# Fitting a helical minibinder to a Treponema sugar transporter subunit

The target was PTS sugar transporter subunit IIA from Treponema: MIGDFSVSSLLEKGDVFSDVRGSTAAEIYDFVCSSAKLPEGLDAQVLKNELVQRELVLSTAVGNGIAIPHPRRPLLKNTDDARIIVCFPKVPVEMESPDGLSVYAMFILLSDSTQSHIHTLSALAKLFRDVSFRKILSSKPSKKVLVEEIRSRGF

The starting design was a 70-residue minibinder: SEEEEGLTEEERIKLFMLEMLVIILMKIIVVFINAPIDLDEEDGEEKEEELTEKFDENVEIILQIVDELQ

Predicted starting complex, target first:
Amino acid sequence: MIGDFSVSSLLEKGDVFSDVRGSTAAEIYDFVCSSAKLPEGLDAQVLKNELVQRELVLSTAVGNGIAIPHPRRPLLKNTDDARIIVCFPKVPVEMESPDGLSVYAMFILLSDSTQSHIHTLSALAKLFRDVSFRKILSSKPSKKVLVEEIRSRGF
Amino acid sequence: SEEEEGLTEEERIKLFMLEMLVIILMKIIVVFINAPIDLDEEDGEEKEEELTEKFDENVEIILQIVDELQ
Repeated sequence: MIGDFSVSSLLEKGDVFSDVRGSTAAEIYDFVCSSAKLPEGLDAQVLKNELVQRELVLSTAVGNGIAIPHPRRPLLKNTDDARIIVCFPKVPVEMESPDGLSVYAMFILLSDSTQSHIHTLSALAKLFRDVSFRKILSSKPSKKVLVEEIRSRGF
Repeated sequence: SEEEEGLTEEERIKLFMLEMLVIILMKIIVVFINAPIDLDEEDGEEKEEELTEKFDENVEIILQIVDELQ
């Protein structure tokens, strides 16, 4: 069975924030949770706490300056509400990345099930290996550009 | 309760472990691809392709297990 999620469609439902202030992941999450368009029924403070607590288990920084923050458990009830929120901190954030690089791009994942979440992680793993995509990502593109670049690669 | 979410406690623990395995694999592959291997650079691209293939095989196995839990 193959998940029908596309990274581009998840991002289309989400937001892209640039130049986000904050010196720690928790401060970045505080801004994102208060500013993002969240699905009905998802409390901003609950989401912020879940993101912070998840980072304590095992950092979501995956190298190349990228992190994939997400809650400890699925917080959404409707599959249609699943989304990706992208955040570009103004100053890269130290998050114990495996390659020692501070995080300049965060892909925050909101899911309705652990199964769909893992499928999304697997798709992102393949996307992030693409050097040409990472070059575009480092330019901190707009939501429209980012969605199209992801879609054009089959994600 | 946890069972009212459609999953037993054991199933939720297994899914959590599978999620962590994917994240750990993502971290590991970045370290190996970025590592300086030796001064002979001729086989570096073959090693990267082999690592990528093994990563994809392991993730596919993880996804199959995840899908069976539904």

The site combined a largely helical stretch of the target, from Thr114 to Arg129, with loops carrying Leu58, Val62, His70, Pro98 and Asp99. The binder laid its second and third helices across this surface. All structures and binding effects here were computed from models, and none was measured. Each round added substitutions to the best design so far, called the parent.

## Along the target's central helix

Round 1 brought p.Glu3Ala + p.Val59Leu: a better binder, by prediction. On the binder's third helix, Val59 had only grazed the target's Ser122, whereas the longer leucine packed against its Lys126, whose hydrocarbon stem can serve as a hydrophobic surface. Ala3 brushed the target's Ser113 and Gln115, and the binder's Ser1 gained a hydrogen bond to the target's Asp112. Either substitution could have helped, and both entered the new parent.

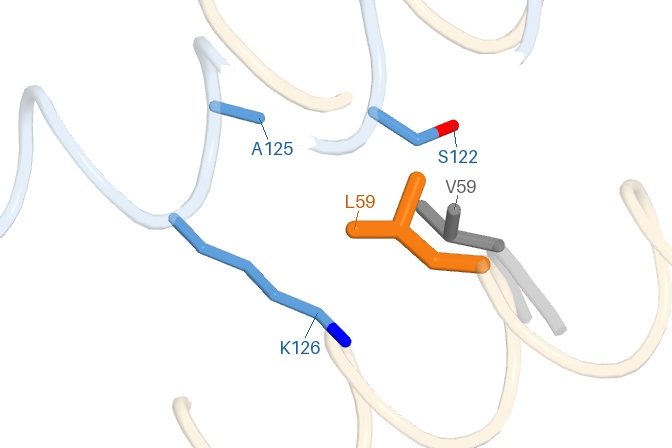
The p.Val59Leu substitution beside Ser122, Ala125 and Lys126, with the old side chain gray, the new one orange and target residues blue. Only one of the repeated predictions is pictured each time, with dashes for its possible hydrogen bonds; only those that persist from model to model count as bonds in the text.

Round 2 tried p.Leu59Ser + p.Val66Ile. One would expect this variant to bind far more weakly than the parent, and it was dropped. Small, polar Ser59 lost the packing on the target's Lys126. Ile66 still lay against the target's Gln115 and Ile118, but without the earlier backbone hydrogen bond. Lost hydrophobic bulk at 59 was a plausible cause, though not an isolated one.

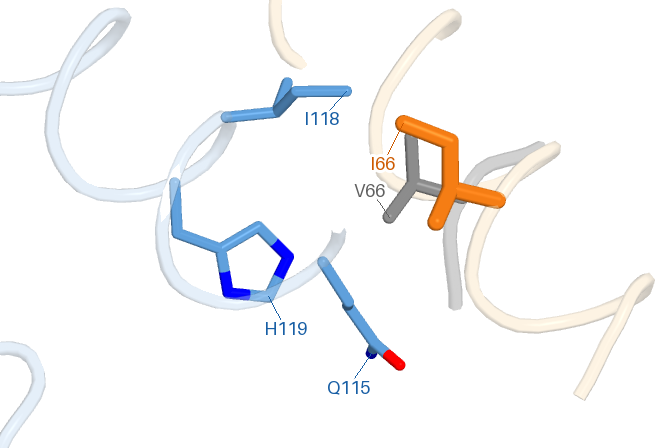
The p.Val66Ile substitution with the target's Gln115, Ile118 and His119.

After p.Glu19Thr + p.Leu63Gly in round 3, the modelled binder held on much more loosely, so the parent stayed. Thr19, on helix 2, kept glutamate's hydrogen bond to the target's His117 but lost the one to His70. Leu63 had nestled against the target's Ile118, His119 and Ser122, while glycine scarcely reached His119. Glycine also tends to destabilize helices, which may have added to the cost.

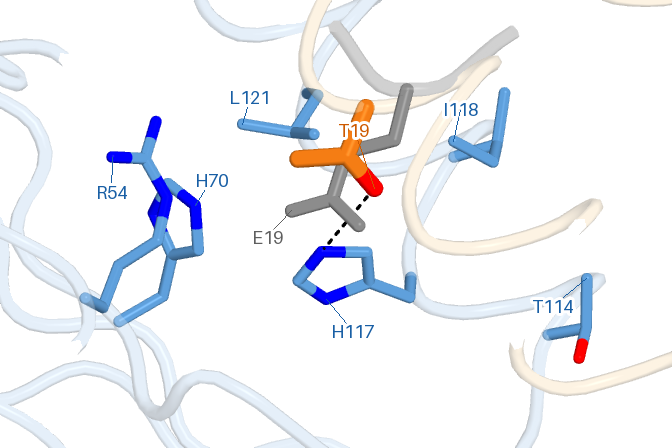
The p.Glu19Thr substitution among target residues including His70, His117 and Leu121.

Round 4 made the mutant p.Met26Val + p.Leu63Ile; predicted binding diminished, and it was set aside. Val26 retained methionine's contacts with the target's Val62 and Ala125 but fell short of Ile68. Ile63 packed only on the target's His119. Both replacements were hydrophobic, suggesting that reach and shape mattered as well.

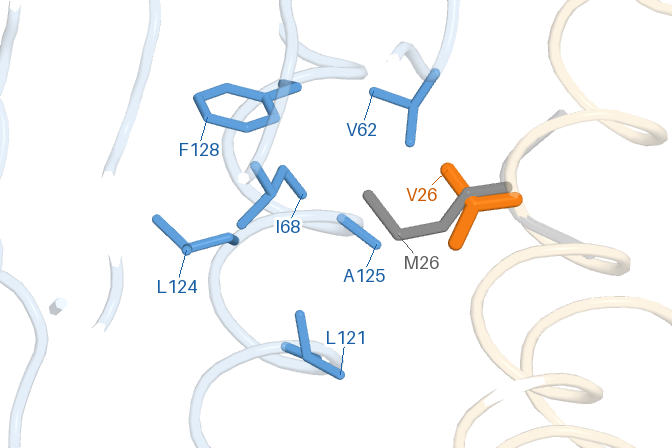
The p.Met26Val substitution near the target's Val62, Ile68 and Ala125.

## Around Asp99, Asp112 and Arg129

In round 5, computed affinity after p.Ser1Asn + p.Val30Pro stood below the parent's, and neither was kept. The binder's terminal serine had hydrogen-bonded to the backbone and side chain of the target's Asp112, but asparagine found no stable partner. Pro30 touched the target's Gly63 and Asp99 just as valine had, although proline lacks the backbone hydrogen that a helix needs and may have strained helix 2.

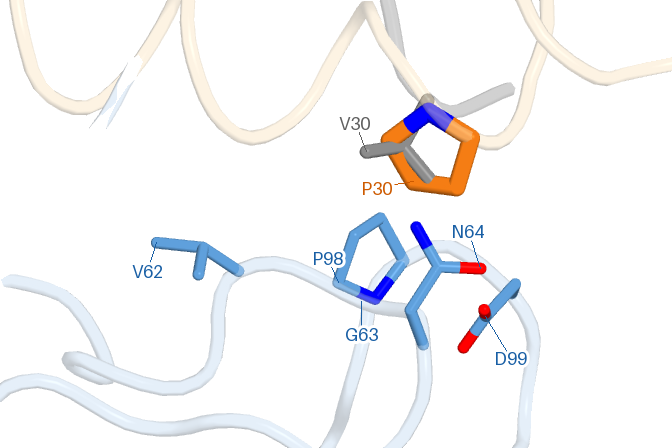
The p.Val30Pro substitution facing the target's Gly63, Pro98 and Asp99.

Round 6 tested p.Asn34Met + p.Leu63Ala: a far worse binder in the prediction, and it was discarded. Met34 reached the target's Arg129, where asparagine had merely skimmed Asn64 and Asp99. Ala63 gave up leucine's packing and hardly met the target's His119. Alanine suits helices, so missing bulk seemed a likelier problem than backbone flexibility.

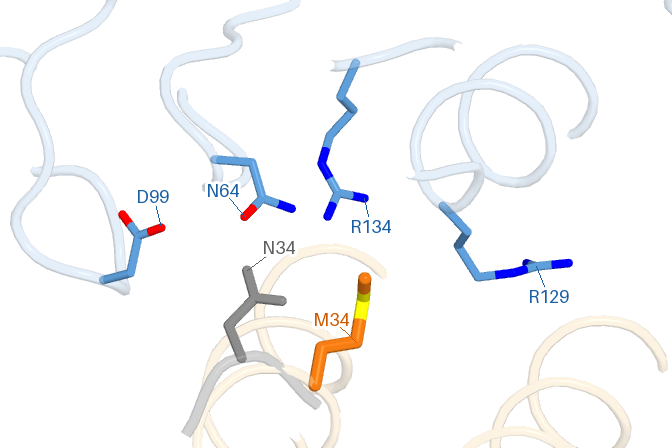
The p.Asn34Met substitution with the target's Asn64, Asp99 and Arg129.

Round 7 introduced p.Ile29Phe + p.Leu69Ile, a variant one would expect to bind more tightly than the parent. On helix 2, phenylalanine turned a glancing contact with the target's Arg129 into real packing, and aromatic rings generally sit well against arginine. Position 69, in the binder's tail, only brushed the target's Gln115 with either residue. Phe29 was thus the likelier contributor, but the pair went forward together as the new parent.

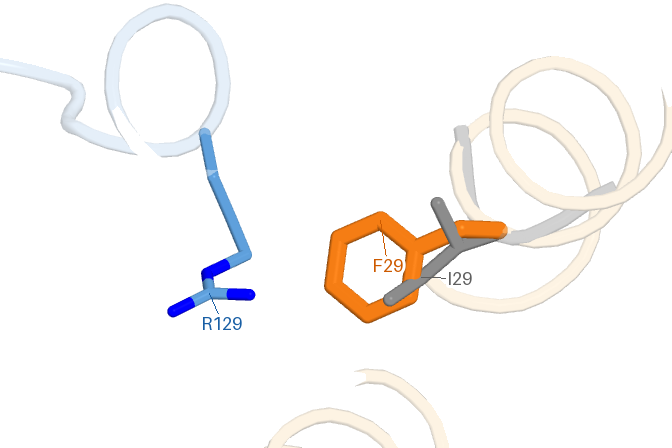
The p.Ile29Phe substitution next to the target's Arg129.

After round 8's p.Glu4Asp + p.Glu49Arg, the predicted grip was about as tight as before, and the parent remained. The shorter Asp4, on helix 1, kept its hydrogen bonds to the target's Thr114 but no longer reached Pro74. The binder's Ser1 also lost some bonding to the target's Asp112. Position 49 made no lasting contact with either charge.

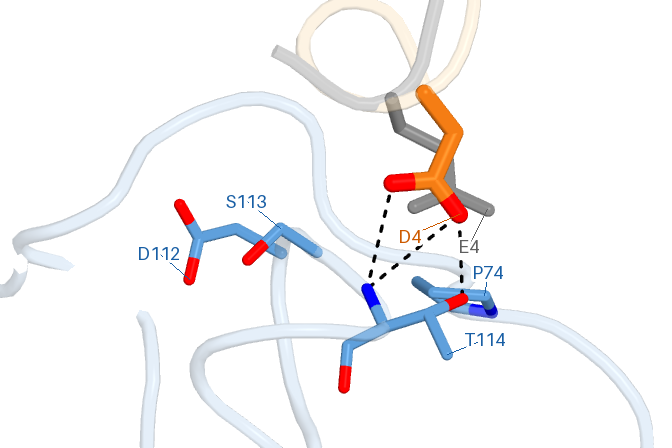
The p.Glu4Asp substitution beside the target's Pro74, Ser113 and Thr114.

Round 9 gave the mutant p.Asn34Lys + p.Glu49Arg; computed binding was preserved, and it was not adopted. Lys34 replaced a faint contact with a hydrogen bond to the target's Asn64 and a salt bridge to Asp99, while Arg49 again stayed clear. Exposed charge pairs often gain little over contact with water, which might explain the flat result.

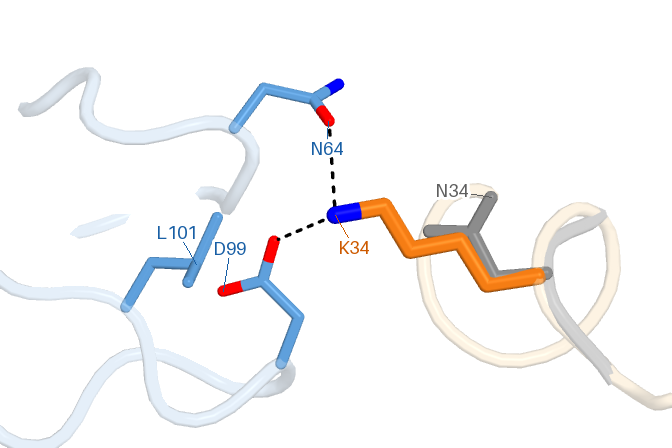
The p.Asn34Lys substitution near the target's Asn64, Asp99 and Leu101.

## Helix 2 and the loops it faces

In round 10, predicted affinity after p.Ile24Phe + p.Val31Arg stood level with the parent's, so nothing was carried forward. Phe24 lost isoleucine's packing on the target's Leu58, and Arg31 rested on Pro98 as valine had. The binder's Glu60 gained a salt bridge to the target's Lys126, possibly offsetting a small loss.

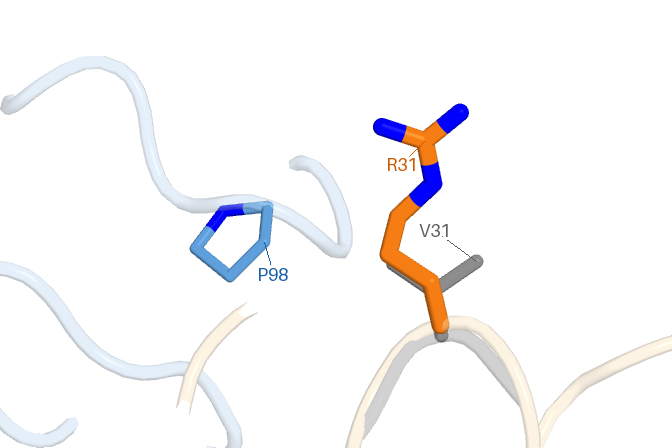
The p.Val31Arg substitution against the target's Pro98.

Round 11 tried p.Lys27Val + p.Leu59Phe: no predicted change in binding, and no change of parent. Lys27 had packed on the target's Leu58 and Pro98 and hydrogen-bonded to the backbone of Ser59 and Ala61, whereas valine only grazed Leu58. The binder docked differently, with Phe59 on the target's Ile118, His119 and Ser122, so the tie said little about the original arrangement.

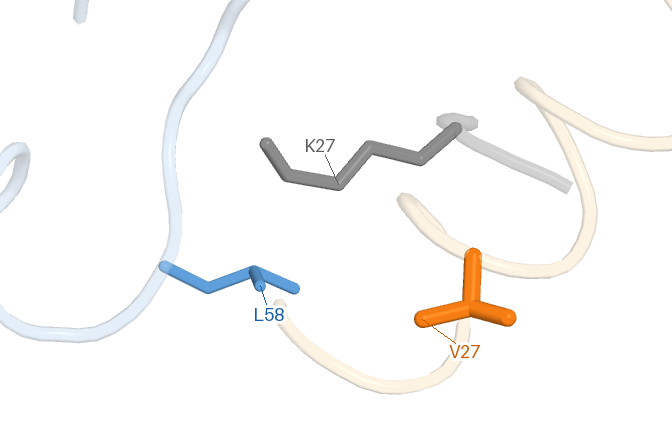
The p.Lys27Val substitution near the target's Leu58, with the old binder laid onto the new pose.

One would expect round 12's p.Leu15Lys + p.Val22Glu variant to bind about as tightly as the parent, which was retained. The pose again differed. Glu22 formed a salt bridge with the target's Arg54 and a hydrogen bond to His70, where valine had made only light contacts. Position 15 traded packing on the target's Thr114 and Gln115 for a like charge near Arg73, so gain and loss may have cancelled.

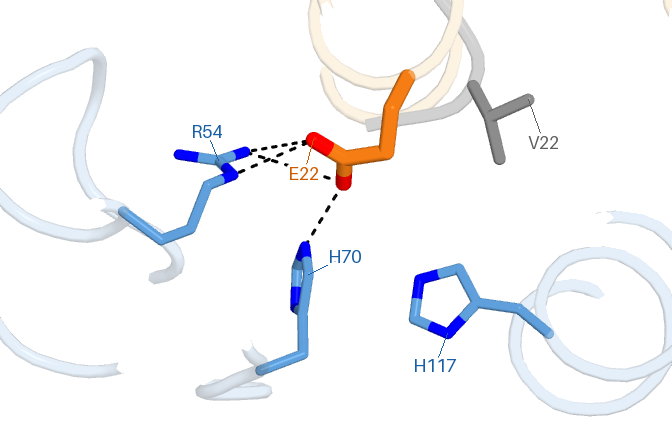
The p.Val22Glu substitution with the target's Arg54, His70 and His117, the old binder laid onto the new pose.

After p.Glu19Lys + p.Ile24Val in round 13, the modelled hold matched the parent's, and the pair was left behind. In an altered pose, Lys19 abandoned the target's His70 and His117 for Arg72, and Val24 lost the target's Leu58. These contacts did not explain the tie.

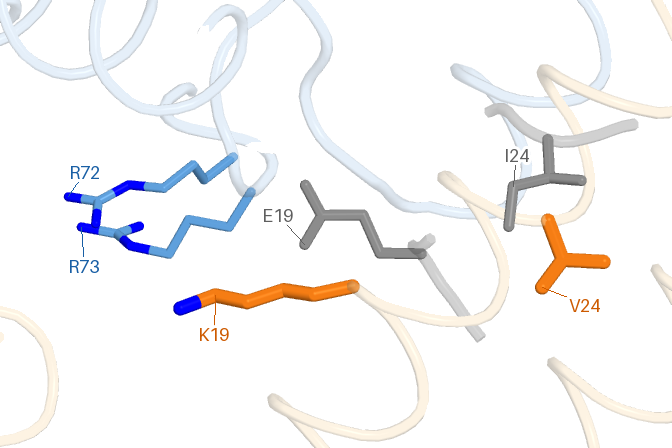
The p.Glu19Lys + p.Ile24Val variant near the target's Arg72 and Arg73, with the old binder laid onto the new pose.

Round 14 produced the mutant p.Ile24Val + p.Asp56Glu; predicted binding was maintained, as was the parent. Val24 was barely in reach of the target's Leu58, while Glu56, on helix 3, kept the salt bridge to its Arg129. Either acid apparently served.

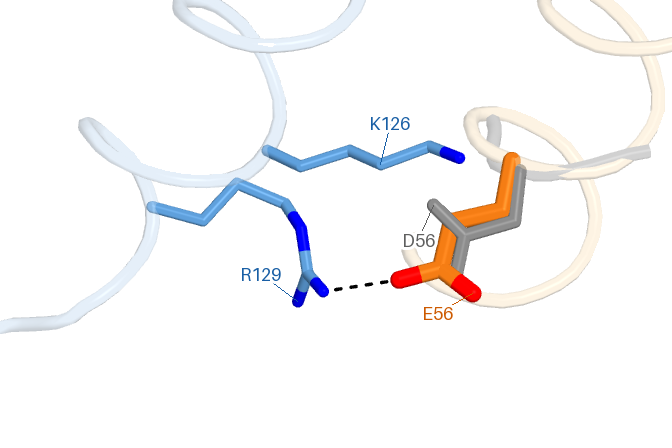
The p.Asp56Glu substitution beside the target's Lys126 and Arg129.

In round 15, computed affinity after p.Glu19Asn + p.Leu59Ile was on a par with the parent's, and neither was taken up. The binder shifted, with Asn19 leaving the target's histidines for Arg73 and Ile59 moving from its Lys126 to Ser122. Glu19 therefore seemed more important to this particular pose than to predicted strength.

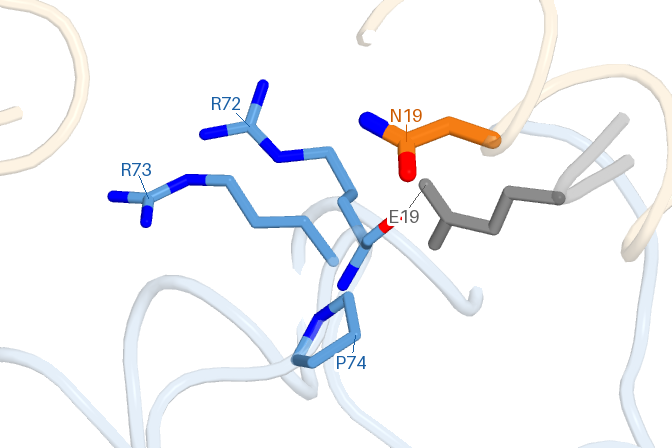
The p.Glu19Asn substitution near the target's Arg72, Arg73 and Pro74, with the old binder laid onto the new pose.

Round 16 tested p.Phe16Arg + p.Asn34Lys: binding unchanged in the prediction, so the parent stood. Position 16 swapped a slight touch on the target's Val57 for one on Thr114. Lys34 again engaged the target's Asn64 and Asp99 with no net benefit, while the binder's Ser1 lost some bonding to the target's Asp112.

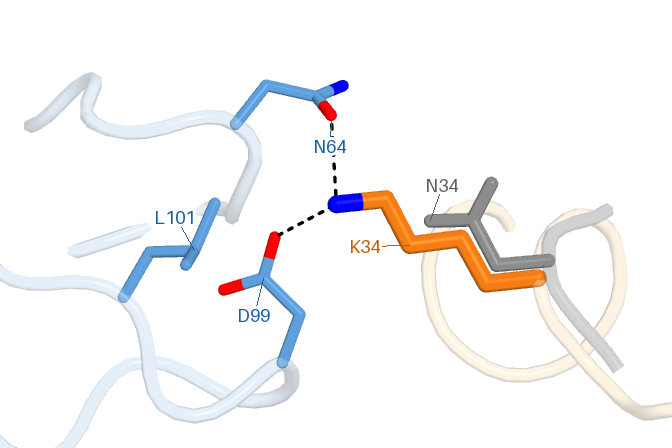
The p.Asn34Lys substitution facing the target's Asn64, Asp99 and Leu101.

## The whole interface

The best design came from round 7 and carried p.Glu3Ala + p.Ile29Phe + p.Val59Leu + p.Leu69Ile. It was predicted to bind better than the start, with a confidently modelled interface.

Its sequence was: SEAEEGLTEEERIKLFMLEMLVIILMKIFVVFINAPIDLDEEDGEEKEEELTEKFDENLEIILQIVDEIQ

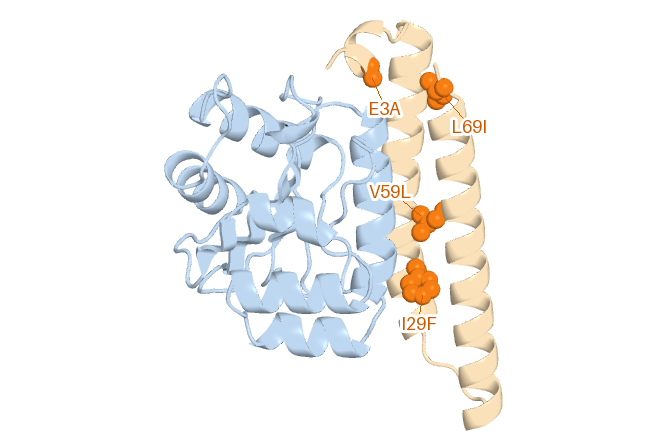
The final complex, with the target pale blue, the binder pale orange and side chains that differ from the start as orange spheres.

The predictions favored well-fitted hydrophobic side chains at the binder's centre: Leu63 against the target's Ile118, His119 and Ser122, Leu59 against its Lys126, and Met26 reaching its Val62, Ile68 and Ala125. At the target's Arg129, they favored an aromatic residue at binder position 29, with either acid acceptable at 56. The binder's Glu19 and Lys27 supplied hydrogen bonds in the retained pose, though some variants without them docked differently and fared as well.

Since substitutions came in pairs, individual blame remained an inference. The predictions argued against replacing Leu63, putting serine at 59 or valine at 26, and combining proline at 30 with the loss of Ser1. They offered no reward for extra charge pairs at the rim.